The target is a PIN domain-containing protein from Synechococcaceae.

Target sequence: MKPSLVLDCSAACALCFEDEANVQSELVFELLEDGQALVPALFFWEVANVLLMAERRGRLTHAERVEALQLFEAQNFAVDPGTAAVVWHDVINLAEQCQLTSYDAAYLELALRSGLPLASHDKALRAAAQRLGVALLHTAPPTG

Starting minibinder: MLVEEFRREVEKVTTPLAAYRLVRRYAAEYGIEGADRLLDEVERRYPESRPLRYARDAYRAIARRAR

Predicted starting complex, target first:
Amino acid sequence: MKPSLVLDCSAACALCFEDEANVQSELVFELLEDGQALVPALFFWEVANVLLMAERRGRLTHAERVEALQLFEAQNFAVDPGTAAVVWHDVINLAEQCQLTSYDAAYLELALRSGLPLASHDKALRAAAQRLGVALLHTAPPTG
Amino acid sequence: MLVEEFRREVEKVTTPLAAYRLVRRYAAEYGIEGADRLLDEVERRYPESRPLRYARDAYRAIARRAR
Repeated sequence: MKPSLVLDCSAACALCFEDEANVQSELVFELLEDGQALVPALFFWEVANVLLMAERRGRLTHAERVEALQLFEAQNFAVDPGTAAVVWHDVINLAEQCQLTSYDAAYLELALRSGLPLASHDKALRAAAQRLGVALLHTAPPTG
Repeated sequence: MLVEEFRREVEKVTTPLAAYRLVRRYAAEYGIEGADRLLDEVERRYPESRPLRYARDAYRAIARRAR
């Protein structure tokens, strides 16, 4: 099975929150069921932290947080292990160029290297992807 | 009846997580195969909708995890 998209933490977690659900979330869930998302290893740490913080802040109940983790555990993610060289050179250079965090730039680097479309709700990351010609899942035409 | 009750709950679903929670509850009570039969019947009787698509995808995730 081949991956069909790079999935970032924001787009994955949108599957869990009513106020973030949209057409992209629908497509992401469908693609996860029919195929496979490619993620960097840091993805799991980020998702775990977002869900833990969401519970602590009352955005999710404890039961909802447990079930959200079960939903992600049921998915068959392809994991890019990355290397120190990729992080210290390619990712850092993209982060600087696009004024992103290193974590966001890791997703952008992976989408560029794999040639896969990116699913993200993060405005800065989506804008950087558009500037670099990385396809966005459910992309509106760019406006000038 | 059971199918109509299930359909009414499905139509309130707004997220994939909510669908996963709903279908998991029915699978716990009626078994994986019972949940599938309920989904089949709703899909046969009612038009497609985003909530129903979420419920089917959630079922597939649940069934995959159970193997």

All structures and binding outcomes here are computed predictions, and none has been measured.

## Step 1: position 15

Does changing T to V at binder position 15 cost any predicted binding? Yes, a great deal, so the starting design remains the incumbent. Loop residue T15 rests against target F17 and E18, while the variant cannot be placed reliably. Valine is similar in size, so threonine's hydroxyl may support the loop.

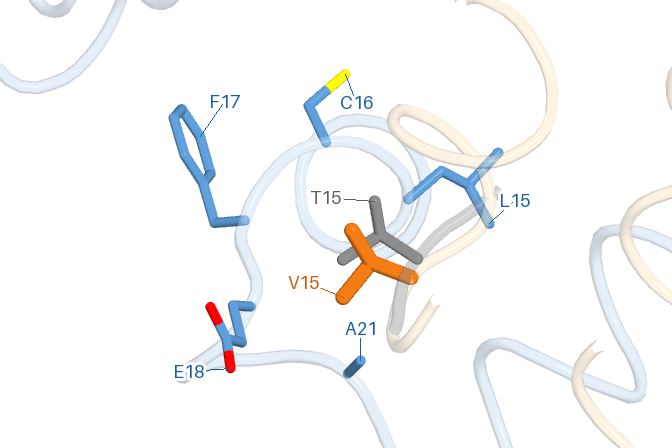
T to V at 15, overlaid on the earlier pose near target F17 and E18, with the old side chain gray, the new orange and the target's residues blue. These views use one predicted model apiece and draw its polar contacts as dashes; the text follows the consensus of the predictions, so the two can differ.

## Step 2: position 20

Is Y to F at position 20 worth making? Probably: a gain in binding is predicted, and the change is kept. In the binder's second helix, the ring retains target Q70 and L71 and adds A74. Shedding the hydroxyl may suit this largely nonpolar patch.

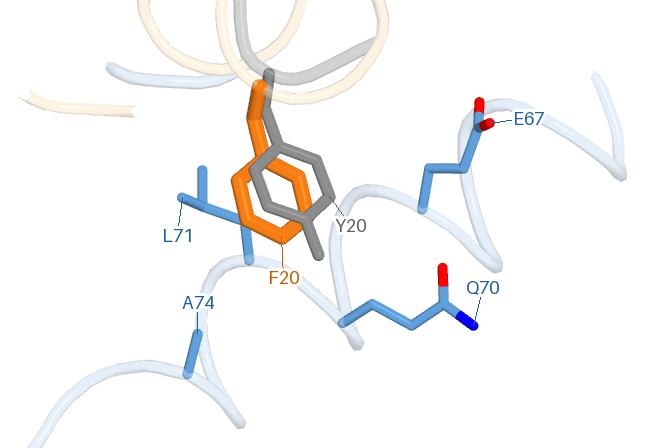
Y to F at 20, beside target Q70, L71 and A74.

## Step 3: position 17

What is the verdict on L to M at position 17? Unfavorable: much weaker predicted binding, so the incumbent stays. L17, early in helix 2, makes a backbone hydrogen bond with target L15 and nestles against C16, E67, A68 and L71. The variant finds no dependable pose; branched leucine may fit better than flexible methionine.

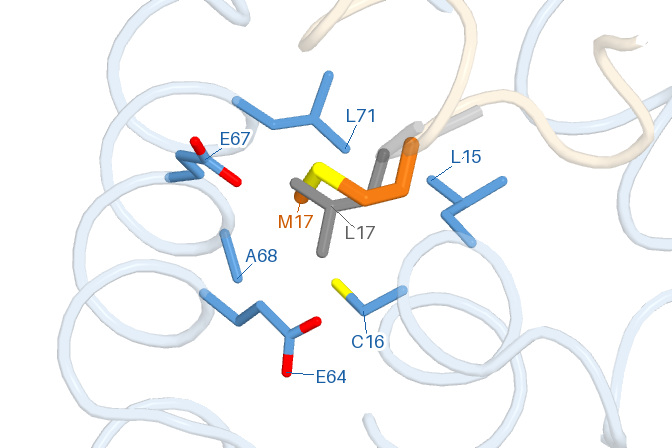
L to M at 17, among target L15, C16, A68 and L71.

## Step 4: positions 54 and 57

Do Y to L at position 54 and D to T at position 57 increase predicted binding, decrease it or leave it unchanged? They increase it, and both are kept. In helix 4, residue 54 trades target E26 for F29, while residue 57 keeps F29 and E33 and adds E30. Removing a negative charge beside glutamates plausibly helps, though neither change is tested alone.

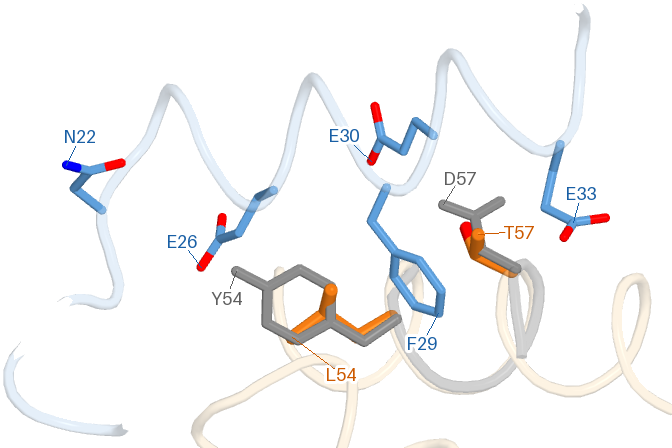
Y to L at 54 and D to T at 57, near target E26, F29, E30 and E33.

## Step 5: position 61

How does A to M at position 61 affect binding strength? It is predicted to rise, giving a new incumbent. Alanine, in helix 4, offers only a backbone hydrogen bond to target E33, whereas methionine lies against F29, L32, E33 and Q75. Filling this partly hydrophobic space apparently outweighs the loss of three salt bridges elsewhere.

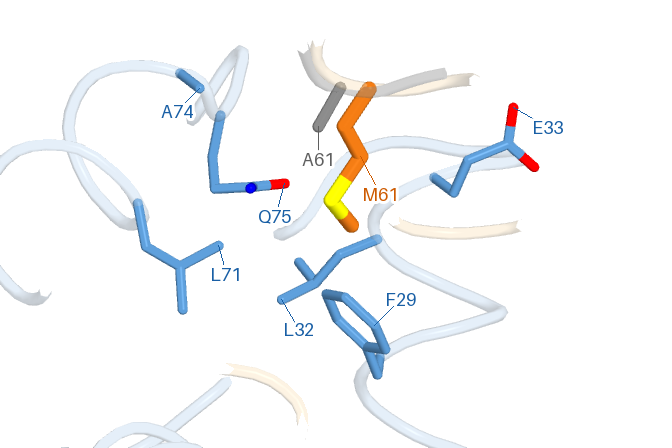
A to M at 61, beside target F29, L32, E33 and Q75.

## Step 6: positions 58 and 61

Is there a cost to A to E at position 58 with M to S at position 61? Yes, predicted binding drops sharply, and both are discarded. Serine gives up methionine's packing and merely grazes target E33. Residue 58 only brushes target F29 either way, but now brings negative charge toward an acidic surface. Either change could be responsible.

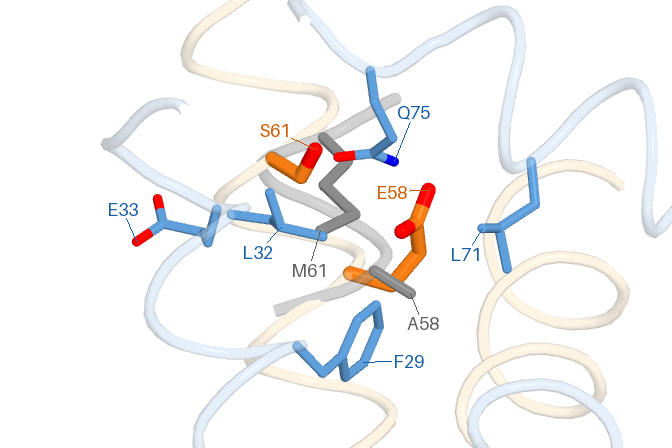
A to E at 58 and M to S at 61, near target F29, L32 and E33.

## Step 7: positions 61 and 65

Are M to K at position 61 and R to E at position 65 worthwhile? Probably not: binding is predicted to fall steeply, so the incumbent stands. Lysine hydrogen-bonds to target Q75 and the F29 backbone but loses L32 and E33. At the end of helix 4, glutamate drops arginine's bond to the target E73 backbone and scarcely reaches A74. The new polar contacts seem poor compensation.

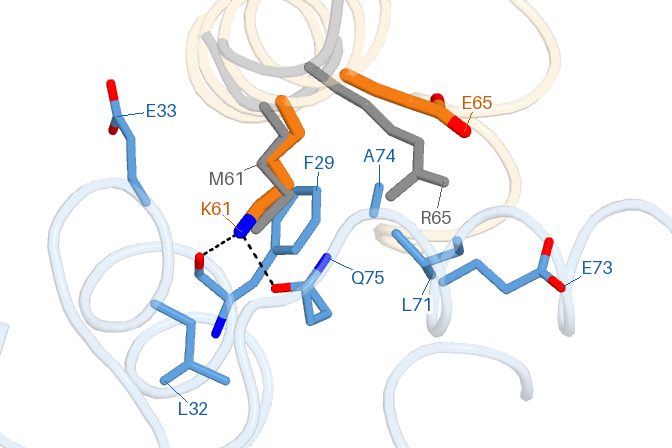
M to K at 61 and R to E at 65, near target F29, E73, A74 and Q75.

## Step 8: positions 2 and 59

What is the verdict on L to V at position 2 with Y to L at position 59? Indifferent: predicted binding is about the same, and neither is adopted. These residues, in helices 1 and 4, make no lasting contact with the target before or after.

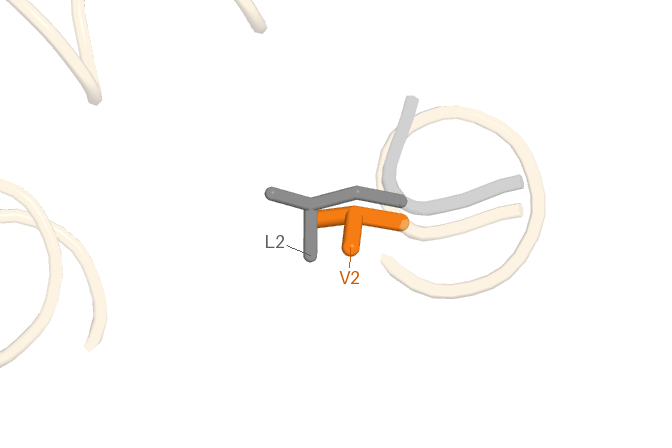
L to V at 2, with no target residue close enough to draw.

## Step 9: positions 20 and 21

Is predicted binding higher, lower or unchanged after F to Y at position 20 and R to K at position 21? Lower, so both are dropped. Tyrosine loses target Q70. Arginine forms salt bridges with target E64 and E67, but lysine keeps only E67, perhaps because it is shorter and its charged tip narrower.

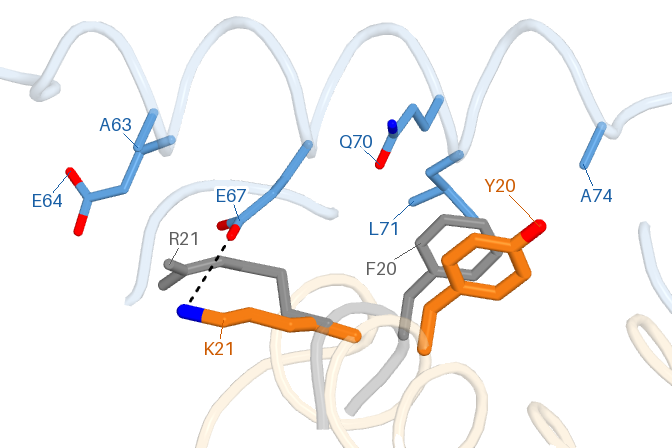
F to Y at 20 and R to K at 21, near target E64, E67, Q70 and L71.

## Step 10: positions 20 and 45

What impact do F to W at position 20 and R to E at position 45 have? Predicted binding strengthens, and both join the incumbent. Tryptophan meets the same target residues, Q70, L71 and A74, possibly covering them more fully. Residue 45, in helix 3, has no stable target contact in either form, but an indirect contribution cannot be excluded.

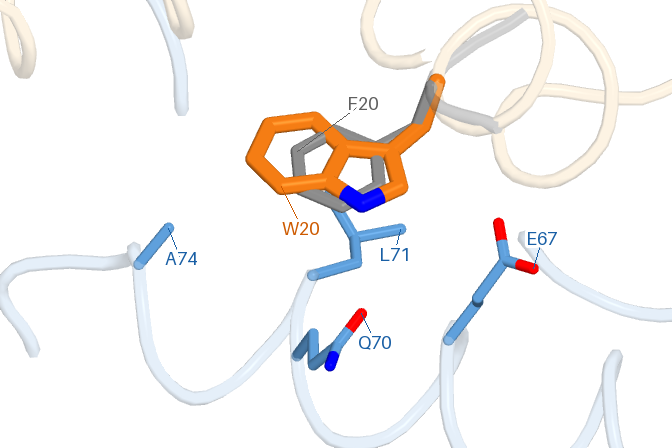
F to W at 20, against target Q70, L71 and A74.

## Step 11: position 28

Does A to R at position 28 cost anything? No, predicted binding holds about level, and the incumbent stays. Neither side chain at this helix 2 site engages the target consistently, so the added charge appears to find no partner.

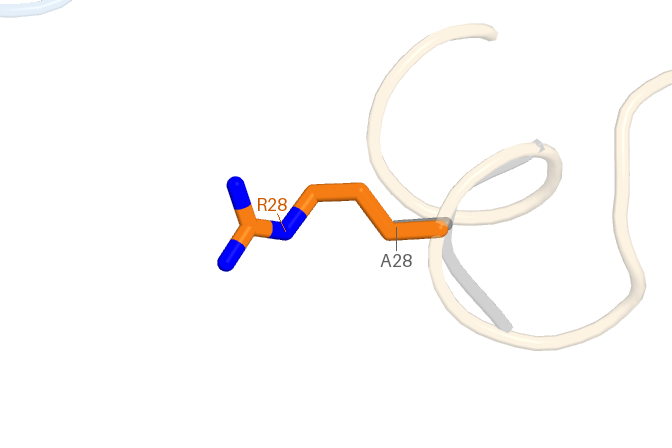
A to R at 28, with no target residue near enough to show.

## Step 12: position 61

Is M to R at position 61 worth it? Probably not: weaker binding is expected, and methionine stays. Arginine hydrogen-bonds to the backbone of target E33 and A74 but leaves F29 and L32. Even beside a glutamate, this site seems to prefer nonpolar packing.

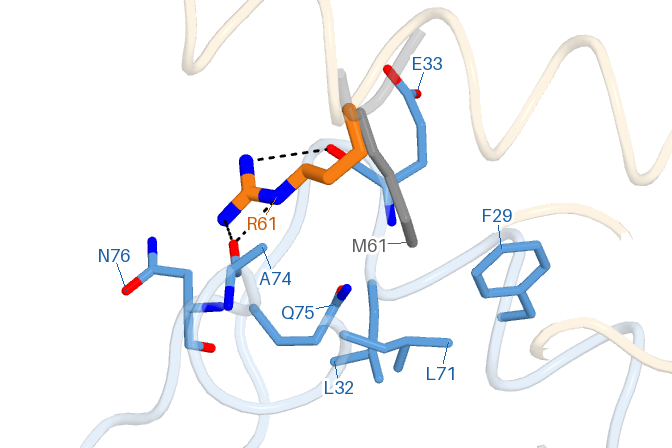
M to R at 61, near target F29, L32, E33 and A74.

## Step 13: positions 24 and 58

What is the verdict on R to Y at position 24 with A to R at position 58? Unfavorable: predicted binding is far weaker, and neither is kept. In the incumbent, R24 of helix 2 hydrogen-bonds to target Q70 and A58 sits against target F29. The variant has no trustworthy pose, so a lost bond and crowding at 58 are only possible explanations.

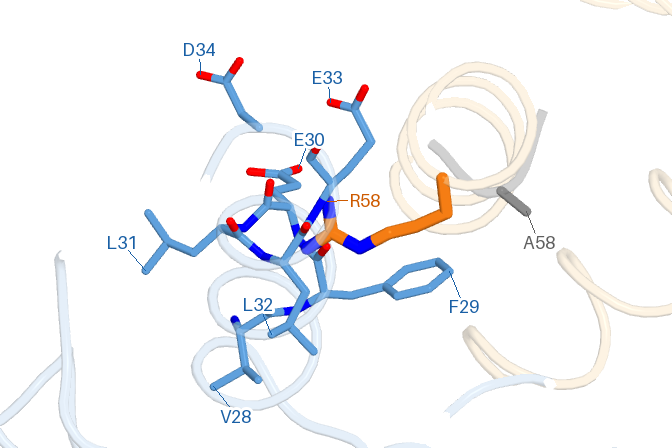
A to R at 58, overlaid on the earlier pose near target F29, L32 and E33.

## Step 14: positions 17 and 54

Does predicted binding rise, fall or hold with L to M at position 17 and L to F at position 54? It falls, and the incumbent remains. Methionine touches target L15, C16, A68 and L71 but loses E67 and the backbone bond to L15, while the adjoining binder loop sheds contacts. Phenylalanine adds target E26 to F29. The contacts do not explain why this pair fares less badly than methionine alone in step 3.

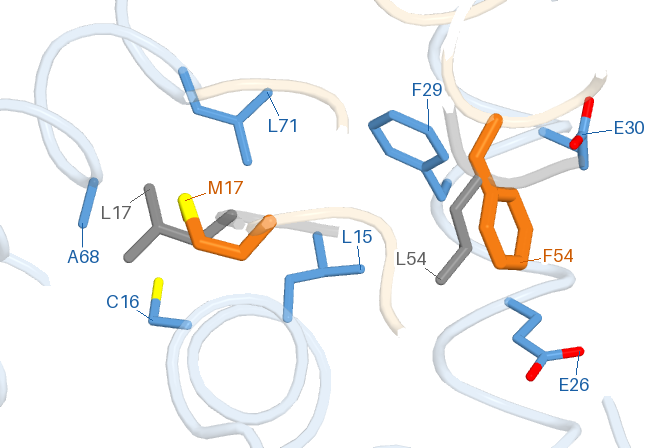
L to M at 17 and L to F at 54, near target L15, C16, E26 and F29.

## Step 15: positions 17 and 21

How do L to Q at position 17 and R to Y at position 21 affect binding? It is predicted to weaken greatly, so both are rejected. Glutamine keeps the backbone bond to target L15 but puts a polar amide among C16, A68 and L71. Tyrosine still touches target E67 but forfeits both of arginine's salt bridges. Each could hurt.

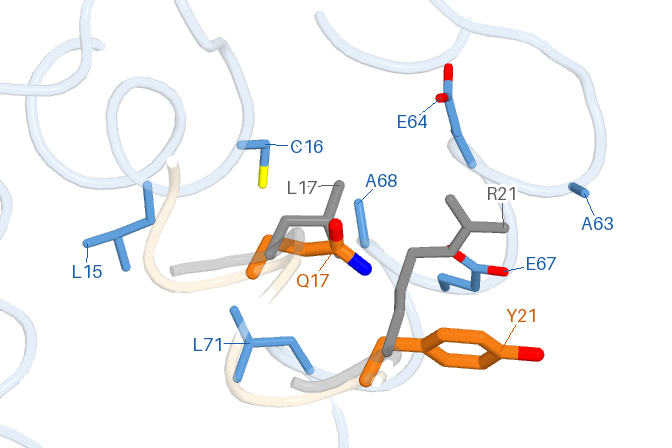
L to Q at 17 and R to Y at 21, near target C16, E64, E67 and L71.

## Step 16: positions 61 and 65

Do M to Q at position 61 and R to A at position 65 carry a cost? Yes, predicted binding declines, and the incumbent stays. Glutamine hydrogen-bonds to target Q75 and the F29 backbone but loses L32. Alanine gives up arginine's bond to the target A74 backbone and hardly reaches that residue. Reduced packing is a plausible cause.

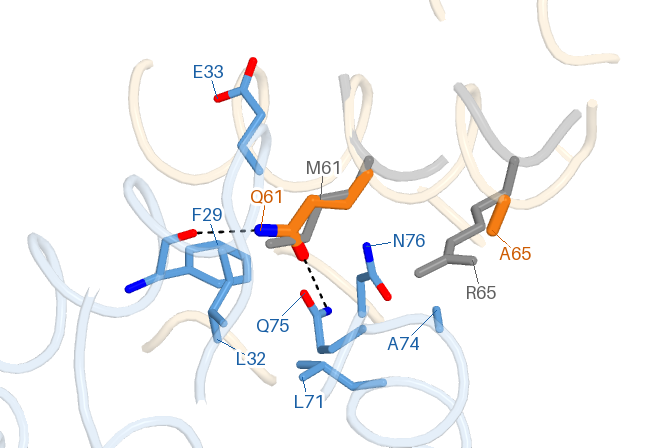
M to Q at 61 and R to A at 65, near target F29, L32, A74 and Q75.

## Step 17: positions 51 and 65

Are P to Q at position 51 and R to W at position 65 worth making? Probably: stronger binding is predicted, and both are kept. Tryptophan exchanges the bond to the target A74 backbone for packing across Q70 and A74. Residue 51 makes no regular target contact either way, though replacing proline may alter helix 4, so the credit cannot be divided.

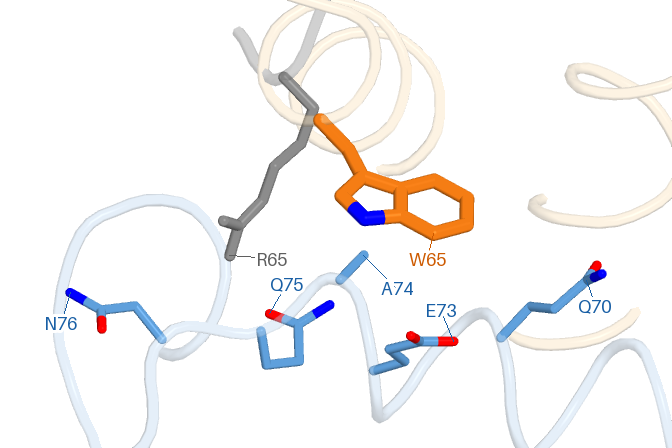
R to W at 65, beside target Q70 and A74.

## What the target wants

Step 17 gives the best design, predicted to bind far better than the start through a confidently modelled interface.

Final sequence: MLVEEFRREVEKVTTPLAAWRLVRRYAAEYGIEGADRLLDEVEREYPESRQLRLARTAYRMIARWAR

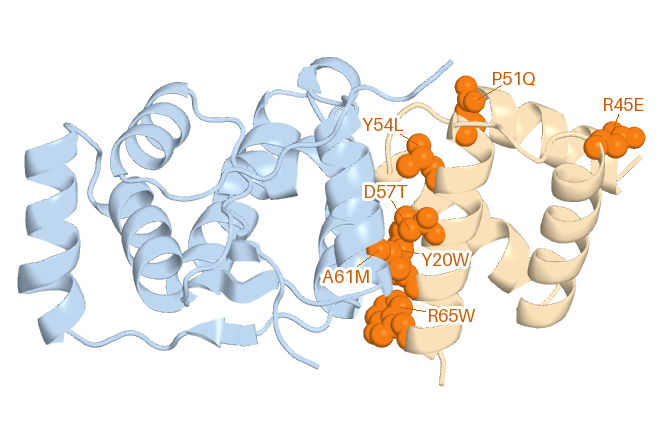
The final complex, with the target pale blue, the binder pale orange and the changed side chains as orange spheres.

The predictions favor nonpolar packing edged with positive charge. On the binder's loop and helix 2, they favor threonine at 15, leucine at 17 against target C16 and A68, and a large aromatic at 20 over target Q70, L71 and A74. Around target F29, they favor methionine at 61, supported by L54, T57 and a small A58. Tryptophan at 65 extends the packing, though its benefit is seen only in a pair.

At the edges, binder R21 pairs with target E64 and E67, R50 with E26, and R64 with E33. The predictions argue against valine at 15, replacing L17 or R21, small or polar residues at 61, and long charged ones at 58, although much of that evidence comes from paired changes.